# Nanobody mutations against an Actinoplanes FHA domain-containing protein

Target, an FHA domain-containing protein from Actinoplanes (possibly one domain of it): MPTLTAPPAVATPVTGQWTATIAADRAYFEENAIEGVTFPAEAPERTVTLPAPQVRIGRRSTSKGTDPEIDLADSDPGVSHSHALLTLSVDGVWLVSDLGSTNGTYLNAEQQPLGAGQTRQLKGGDQVHVGAWTTITLHAP

Starting nanobody (VHH): QVQLQESGGGLVQAGGSLRLSCAASGNPSVIDNAGWYRQAPGKEREFVAAILLRGETIYADSVKGRFTISRDNAKNTVYLQMNSLKPEDTAVYYCASLADGYWGQGTQVTVSS

Here is the predicted structure of the unmutated complex.
């Protein structure tokens, strides 16, 4: 079996490269009120580089064939396997769309989830809320 | 300018099949991440299926096993094969480019009982 290469972490700075911070968000959790889940006592924050031209947000599953770049399988049971998609448009703008998630995808302080098929442009500082408590904060370069 | 045009809708009896097509024009990457959505009268639009850049397919639970999304990059076209249709599949079906936010005008699918 050939050795699987670890994801390349070539940190060469490029113009327009975005990052995202992934954290448990108590305010979102309390407003979202998913039955049967309790906000985690410890939920480490992490920051990842957004690989172009797309980033899947969801939970990995070998049986379902999902392997999202932002994988929340071990951290948020309210996230769907194929929850949301971030895409980099030809104009250099990151967009977010929902992929039929069970619990919806919310932007910033909006109380209604993204509409089905609604694609929203993201700016630095925008927050994408998924699952029971996860907030993904976008950082422009 | 990007345009998406759906076709293949119509009236069909429950248990029947239809194949929808979404022809894209303009930017060659328009269908790199493409989806189908539907809206029934009096209901909110809902996700049906998506096909992503590397070929991954995603389906709403209500259609899984009955619908198949596919893409022909040479024809710049996305398809939705709909089998075992049910009256609750009645809706206007829309094709969308997820990478760029473009939508088609929709095609009506009506499934009679």
């Amino acid at each position: 079996m050939p050795t699987l290469t670890a994801p390349p972490a070539v940190a060469t700075p490029v113009t327009g490269q975005w990052t995202a911070t992934i954290a448990a968000d108590r305010a979102y959790f309390e407003e979202n009120a998913i039955e049967g889940v309790t906000f985690p006592a410890e939920a480490p924050e992490r920051t990842v580089t957004l690989p172009a031209p797309q980033v899947r947000i969801g939970r990995r599953s070998t049986s379902k064939g999902t392997d999202p770049e932002i994988d929340l399988a071990d951290s948020d049971p309210g996230v769907s396997h194929s929850h949301a998609l971030l895409t980099l448009s030809v104009d250099g703008v990151w967009l977010v769309s929902d992929l039929g998630s069970t619990n919806g995808t919310y932007l910033n302080a909006e109380q209604q989830p993204l509409g089905a098929g609604q694609t929203r442009q993201l700016k630095g500082g925008d927050q994408v809320h998924v699952g029971a408590w996860t907030t993904i904060t976008l950082h422009a370069p | 300018q990007v345009q998406l045009q759906e076709s293949g809708g119509g009236l069909v009896q429950a248990g029947g099949s239809l194949r929808l097509s979404c022809a894209a024009s303009g930017n060659p990457s328009v269908i790199d991440n493409a989806g189908w959505y539907r809206q029934a009268p009096g209901k909110e639009r809902e996700f049906v299926a998506a096909i992503l850049l590397r070929g991954e397919t995603i389906y709403a639970d209500s259609v899984k096993g009955r619908f198949t999304i596919s893409r022909d990059n040479a024809k710049n076209t996305v398809y939705l094969q709909m089998n075992s249709l049910k009256p609750e599949d009645t809706a206007v079906y829309y094709c969308a480019s997820l990478a760029d936010g473009y939508w088609g005008q929709g095609t009506q699918v009506t499934v009679s009982s």

The site spanned target strands carrying Gln54, Arg56, Leu85 and Thr87, along with neighbouring loops. The binder's CDRs met the strands, while its framework residues Tyr37, Phe47 and Trp103 rested on the target loops around Leu99 and Gly117.

Numbering is sequential along each chain and follows no antibody scheme. All structures and binding changes came from computational prediction and scoring of interfaces, and none was measured. Each trial mutated the best binder so far, called the template.

## Trial 1: L53W

The CDR2 mutation L53W gave a poorer predicted binder than the starting design. Leu53 had rested against target Pro53, whereas the tryptophan variant could not be placed with confidence. The indole may have been too bulky for this spot, but there was no reliable structure to confirm it.

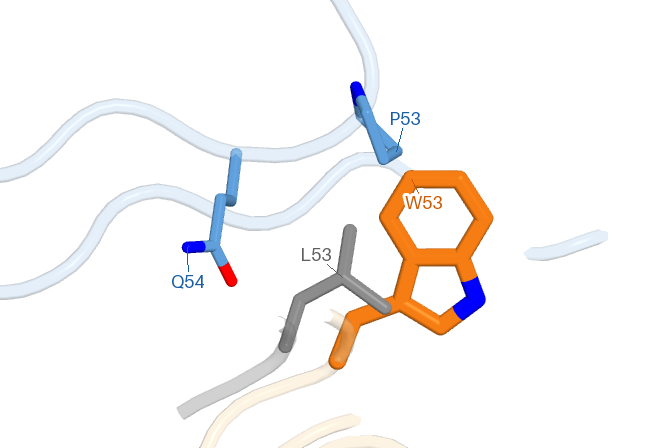
L53W beside target Pro53 and Gln54, with the old side chain in gray, the new one in orange and target residues in blue. The close-ups each come from a single predicted structure, whose polar contacts are dashed; only those that persist from model to model count as bonds in the text.

## Trial 2: A99P and G101I

Together, A99P and G101I in CDR3 were predicted to weaken binding. Ala99 had only grazed target Thr87, Ser89 and Leu95, and Gly101 had brushed target Leu95 and Thr119. No dependable pose emerged for the variant. Adding proline and removing glycine both restrict a backbone, which may have distorted the loop, but their effects could not be separated.

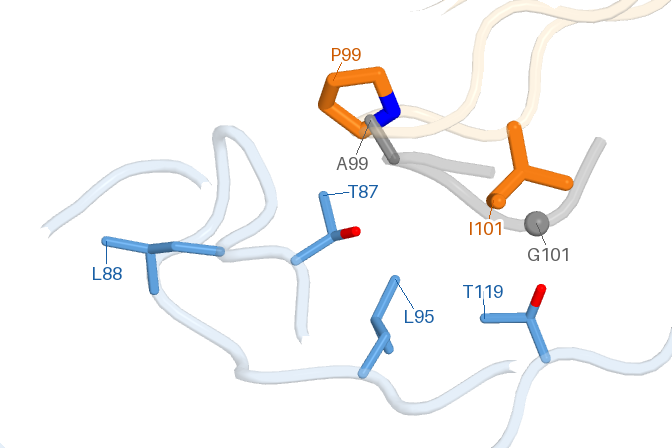
A99P and G101I with target Thr87, Leu88, Leu95 and Thr119.

## Trial 3: A99V and D100E

Pairing A99V with D100E in CDR3 was inferior by the score. Like Ala99, binder Asp100 had made only glancing contact, in its case with target Ser89, Val90 and Leu95. Both mutations added size while keeping the chemistry similar. The resulting pose was uncertain, so the contacts offered no explanation.

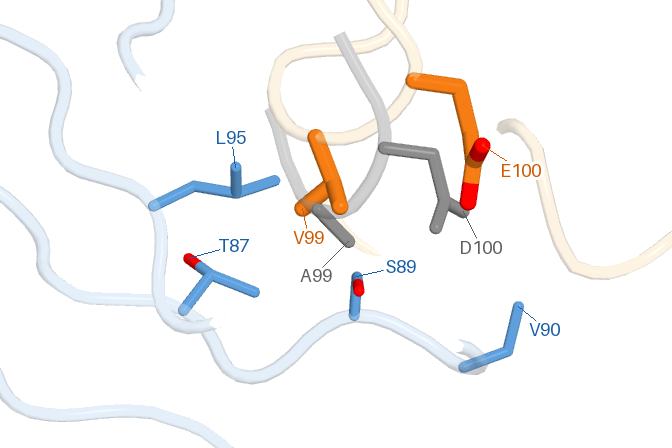
A99V and D100E near target Thr87, Ser89, Val90 and Leu95.

## Trial 4: N27Y

With N27Y in CDR1, the nanobody was a poorer predicted binder. Asn27 had sat at the fringe of the site, just reaching target Val90. An aromatic ring could in principle cover a valine, but the variant had no trustworthy placement in which to look for that contact.

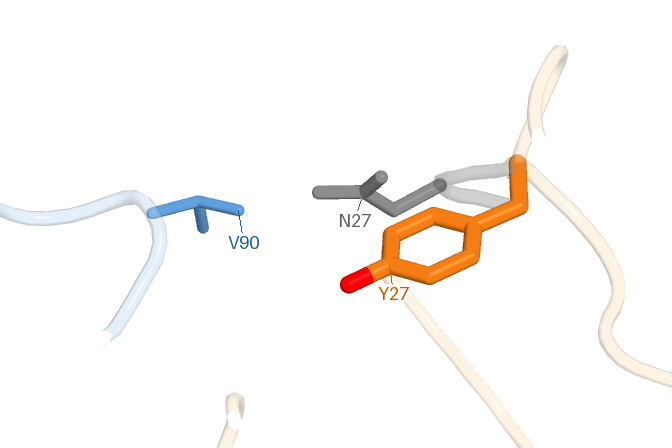
N27Y and target Val90.

## Trial 5: L98H

L98H in CDR3 left predicted binding about unchanged, and the starting design remained the template. Leu98 had packed against target Leu85 and made a backbone hydrogen bond to target Thr87. Histidine gave up the packing but kept the bond, suggesting that the backbone's position mattered more here than a hydrophobic side chain.

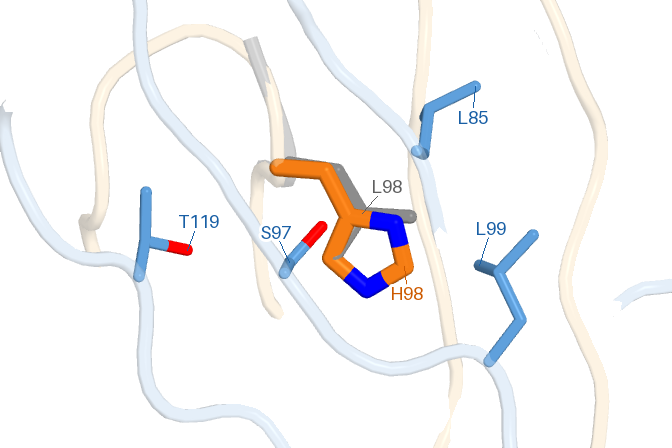
L98H among target Leu85, Ser97, Leu99 and Thr119.

## Trial 6: S29R

The CDR1 mutation S29R was predicted to strengthen binding, and this variant became the template. Ser29 had scarcely reached target Val90. Arginine lay against that valine and hydrogen-bonded to the backbone of target Leu88. Its length probably helped, since arginine offers an aliphatic stem for packing and a tip that can donate hydrogen bonds to a distant carbonyl.

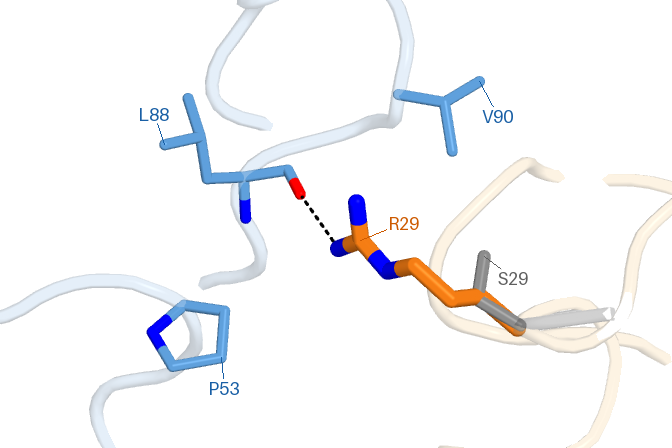
S29R with target Pro53, Leu88 and Val90.

## Trial 7: L52I

L52I in CDR2 was inferior by the score to the S29R template. Leu52 had packed against target Arg56 and Leu85, and isoleucine kept both while adding target Gln54. Elsewhere, however, binder Arg29 lost its hydrogen bond to the target's Leu88 backbone. On this template, the change in branching may have shifted the binder enough to cost more than it gained locally.

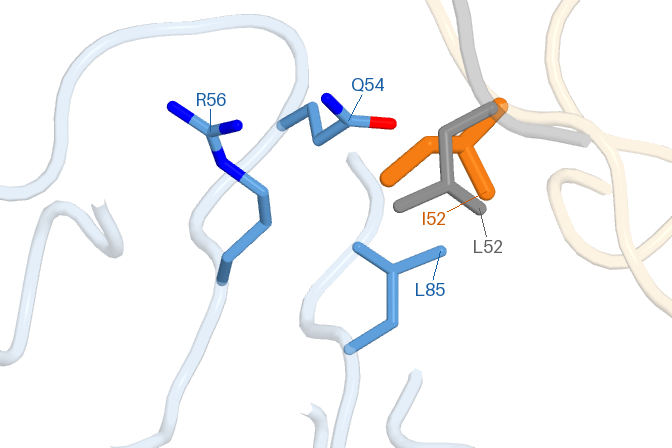
L52I beside target Gln54, Arg56 and Leu85.

## Trial 8: L53D

Introducing L53D in CDR2 produced a poorer predicted binder. Aspartate traded leucine's packing against target Pro53 for a hydrogen bond to target Gln54, and binder Arg54 came close to target Arg56. The lost nonpolar contact and the repulsion between positive charges plausibly outweighed the new bond.

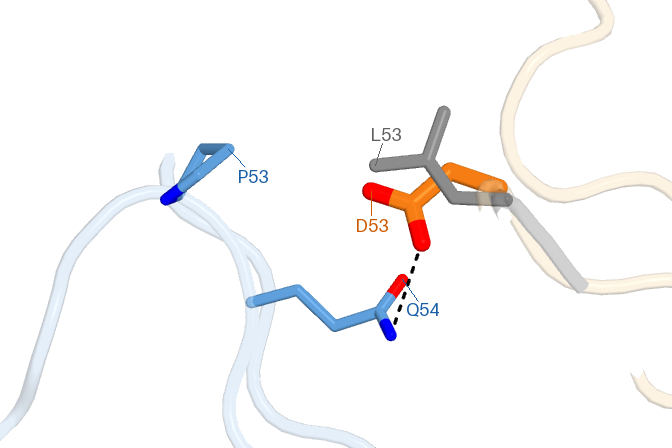
L53D near target Pro53 and Gln54.

## Trial 9: R29L

R29L in CDR1 was predicted to weaken binding. Arginine's bond to the target's Leu88 backbone and its packing against target Val90 both disappeared, and leucine found no lasting contact. Binder Asn33 gained packing against target Thr87, apparently too little to compensate. Leucine is shorter and has no side-chain donor, which probably explained the loss.

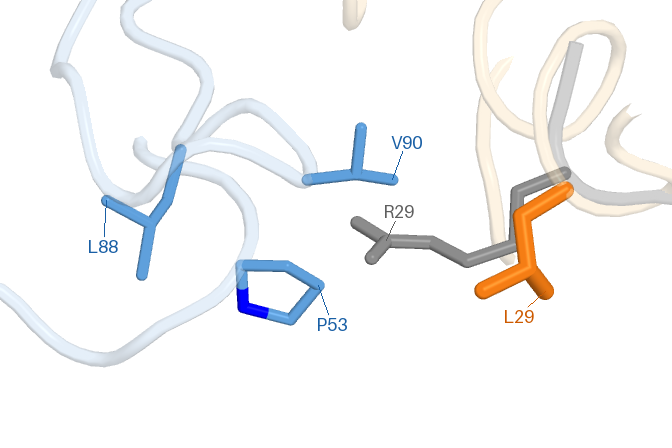
R29L with target Pro53, Leu88 and Val90.

## Trial 10: R54P and A99D

Combining R54P in CDR2 with A99D in CDR3 gave a better predicted binder, and both joined S29R in the template. Neither position made much contact. Binder Arg54 had grazed target Gln54 and the proline grazed target Arg56, while Asp99 kept alanine's faint contacts with target Thr87, Ser89 and Leu95.

The larger changes lay elsewhere. Binder Leu53 left target Pro53 to pack against target Gln54 and form a backbone hydrogen bond with it. Binder Leu52 reached target Leu99, although binder Arg29 lost its packing against target Val90. Proline may have reshaped CDR2 while removing a positive charge near target Arg56, but neither mutation was tested alone, so the credit belonged to the pair.

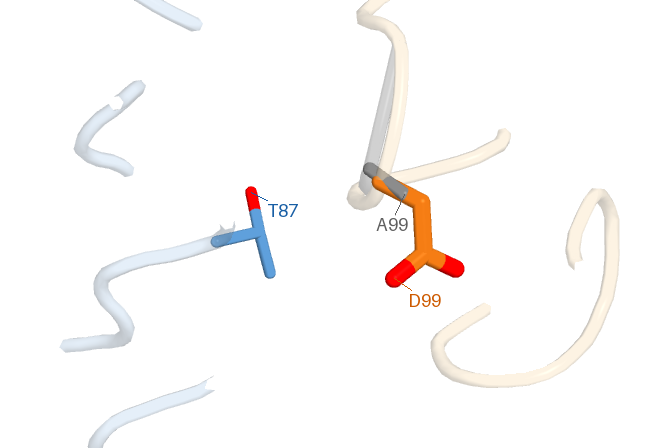
A99D beside target Thr87.

## Trial 11: L53D

On the updated template, L53D was inferior by the score. Aspartate preserved the backbone hydrogen bond to target Gln54 but lost leucine's packing against that residue. In both backgrounds, then, this short, charged side chain had removed a packing contact, suggesting that binder position 53 benefited from nonpolar surface.

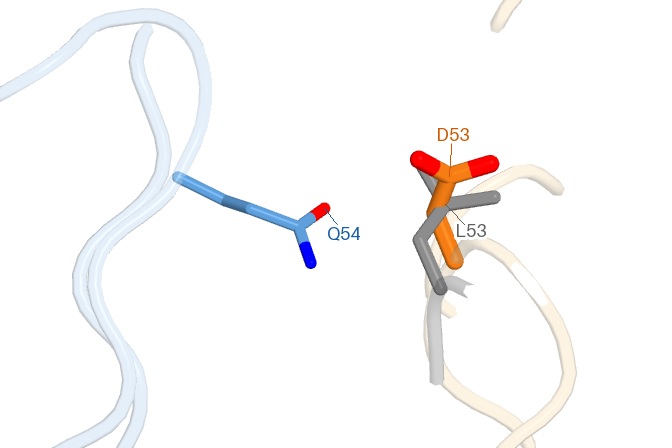
L53D and target Gln54.

## Trial 12: L53F and D99W

L53F in CDR2 and D99W in CDR3 together made a far poorer predicted binder. Phe53 retained the backbone bond to target Gln54 without leucine's packing. Trp99 lay against target Pro53 and Thr87, a fuller contact than aspartate had made.

Meanwhile, binder Leu52 and Ile58 both lost their packing against target Leu99, and binder Glu56 lost a hydrogen bond to target Ser82. Accommodating the large rings may have pulled CDR2 out of position, though the share due to each was unknown.

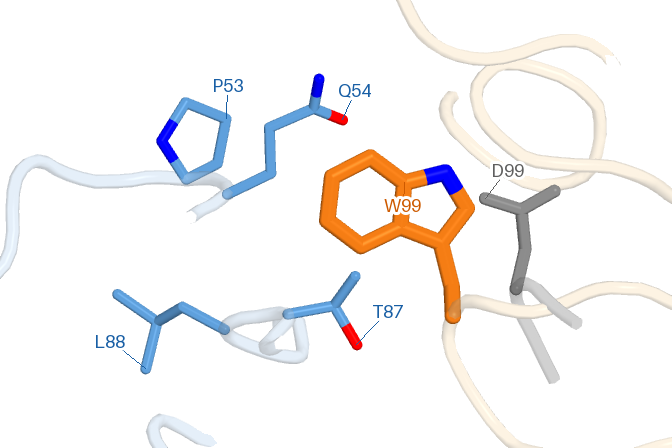
D99W with target Pro53, Gln54, Thr87 and Leu88.

## Trial 13: D99Y

The single CDR3 mutation D99Y was predicted to weaken binding. Tyrosine packed against target Thr87 and Ser89, which aspartate had only skimmed. Binder Asn33 and Leu53 also gained packing, against target Thr87 and Pro53 respectively. Yet binder Leu52 again parted from target Leu99, and binder Glu56 lost its bond to target Ser82. A large ring here seemed to gain local contact at the expense of more useful CDR2 interactions.

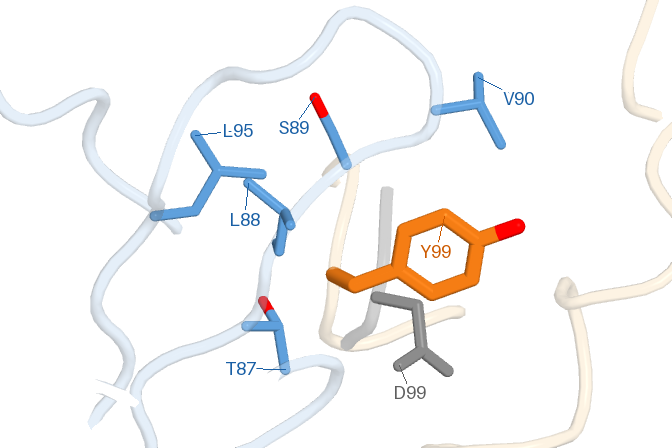
D99Y among target Thr87, Leu88, Ser89, Val90 and Leu95.

## Trial 14: R29S

The CDR1 reversion R29S was far inferior to the template by the score. Arginine's hydrogen bond to the target's Leu88 backbone vanished, and serine made no consistent contact. Binder Lys64 also moved near the like-charged target Lys64. Because Arg29 no longer packed against target Val90 in this template, the result pointed to the hydrogen bond as its main contribution.

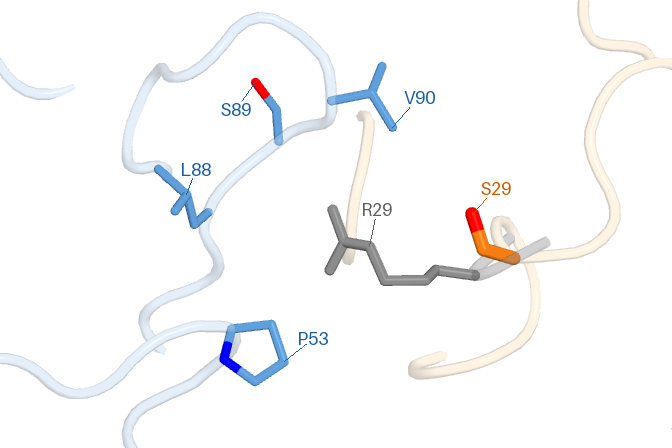
R29S near target Pro53, Leu88, Ser89 and Val90.

## Trial 15: L98I

L98I in CDR3 was predicted to weaken binding greatly. Isoleucine lost the packing against target Leu85, and its backbone bonded to target Thr119 in place of Thr87. Binder Arg29 and Asp99 gained packing against target Val90 and Thr87, respectively. In CDR2, however, Leu52 stopped packing against target Leu99, Leu53 stopped packing against target Gln54, and Glu56 lost its bond to target Ser82.

Histidine had kept the bond to target Thr87 and been tolerated on the starting template. Isoleucine branches next to the backbone, which may have displaced this anchor and shifted the wider interface.

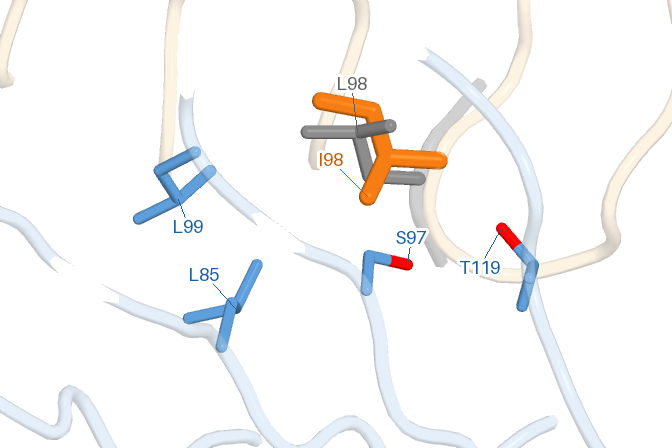
L98I with target Leu85, Ser97, Leu99 and Thr119.

## Trial 16: L52I

Made on the template carrying S29R, R54P and A99D, L52I gave a better predicted binder and was kept. Isoleucine retained leucine's packing against target Arg56 and Leu99 and added target Leu85, although binder Ile58 lost its packing against target Leu99. Unlike in trial 7, binder Arg29 kept its hydrogen bond. The intervening pair of mutations may have positioned CDR2 so that isoleucine could bridge the target's leucines without disturbing CDR1.

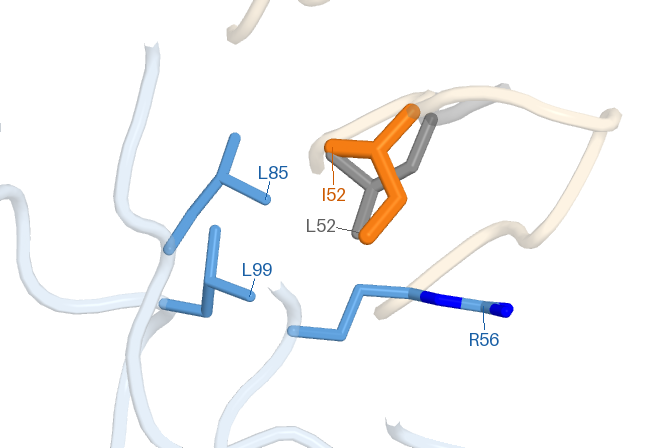
L52I beside target Arg56, Leu85 and Leu99.

## The design with S29R, L52I, R54P and A99D

The best design overall carried S29R, L52I, R54P and A99D. It was a far better predicted binder than the starting nanobody, and its interface was modelled with confidence.

Final sequence: QVQLQESGGGLVQAGGSLRLSCAASGNPRVIDNAGWYRQAPGKEREFVAAIILPGETIYADSVKGRFTISRDNAKNTVYLQMNSLKPEDTAVYYCASLDDGYWGQGTQVTVSS

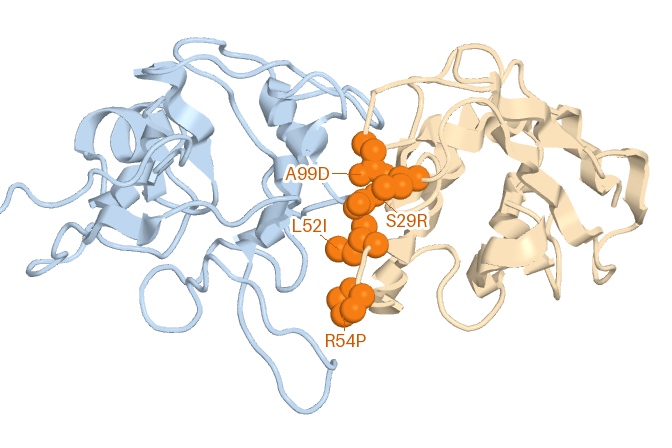
The whole final complex, with the target in pale blue, the binder in pale orange and side chains that differ from the start as orange spheres.

## What the predictions favored

In CDR1, the predictions favored a long hydrogen-bond donor at position 29, where arginine reached the target's Leu88 backbone. In CDR2, they favored medium-sized aliphatic side chains: Ile52 across target Arg56, Leu85 and Leu99, and Leu53 against target Gln54. Isoleucine was preferred only once the binder carried Pro54 and Asp99. In CDR3, position 98 appeared to need a residue that preserved the backbone bond to target Thr87, as leucine and histidine did.

Unmutated positions carried the rest of the modelled interface, so their preferences went untested. Binder Asn33 hydrogen-bonded to target Gln54, and binder Glu56 formed a salt bridge with target Arg56 and a hydrogen bond with target Ser82. The framework aromatics Tyr37, Phe47 and Trp103 covered the target loops.

The predictions disfavored serine or leucine at binder position 29, tyrosine at 27, aspartate or tryptophan at 53, isoleucine at 98 and designs with a large aromatic ring at 99. Overall, they favored preserving the backbone hydrogen bonds and the fit of CDR2 over adding bulk at the rim of the site.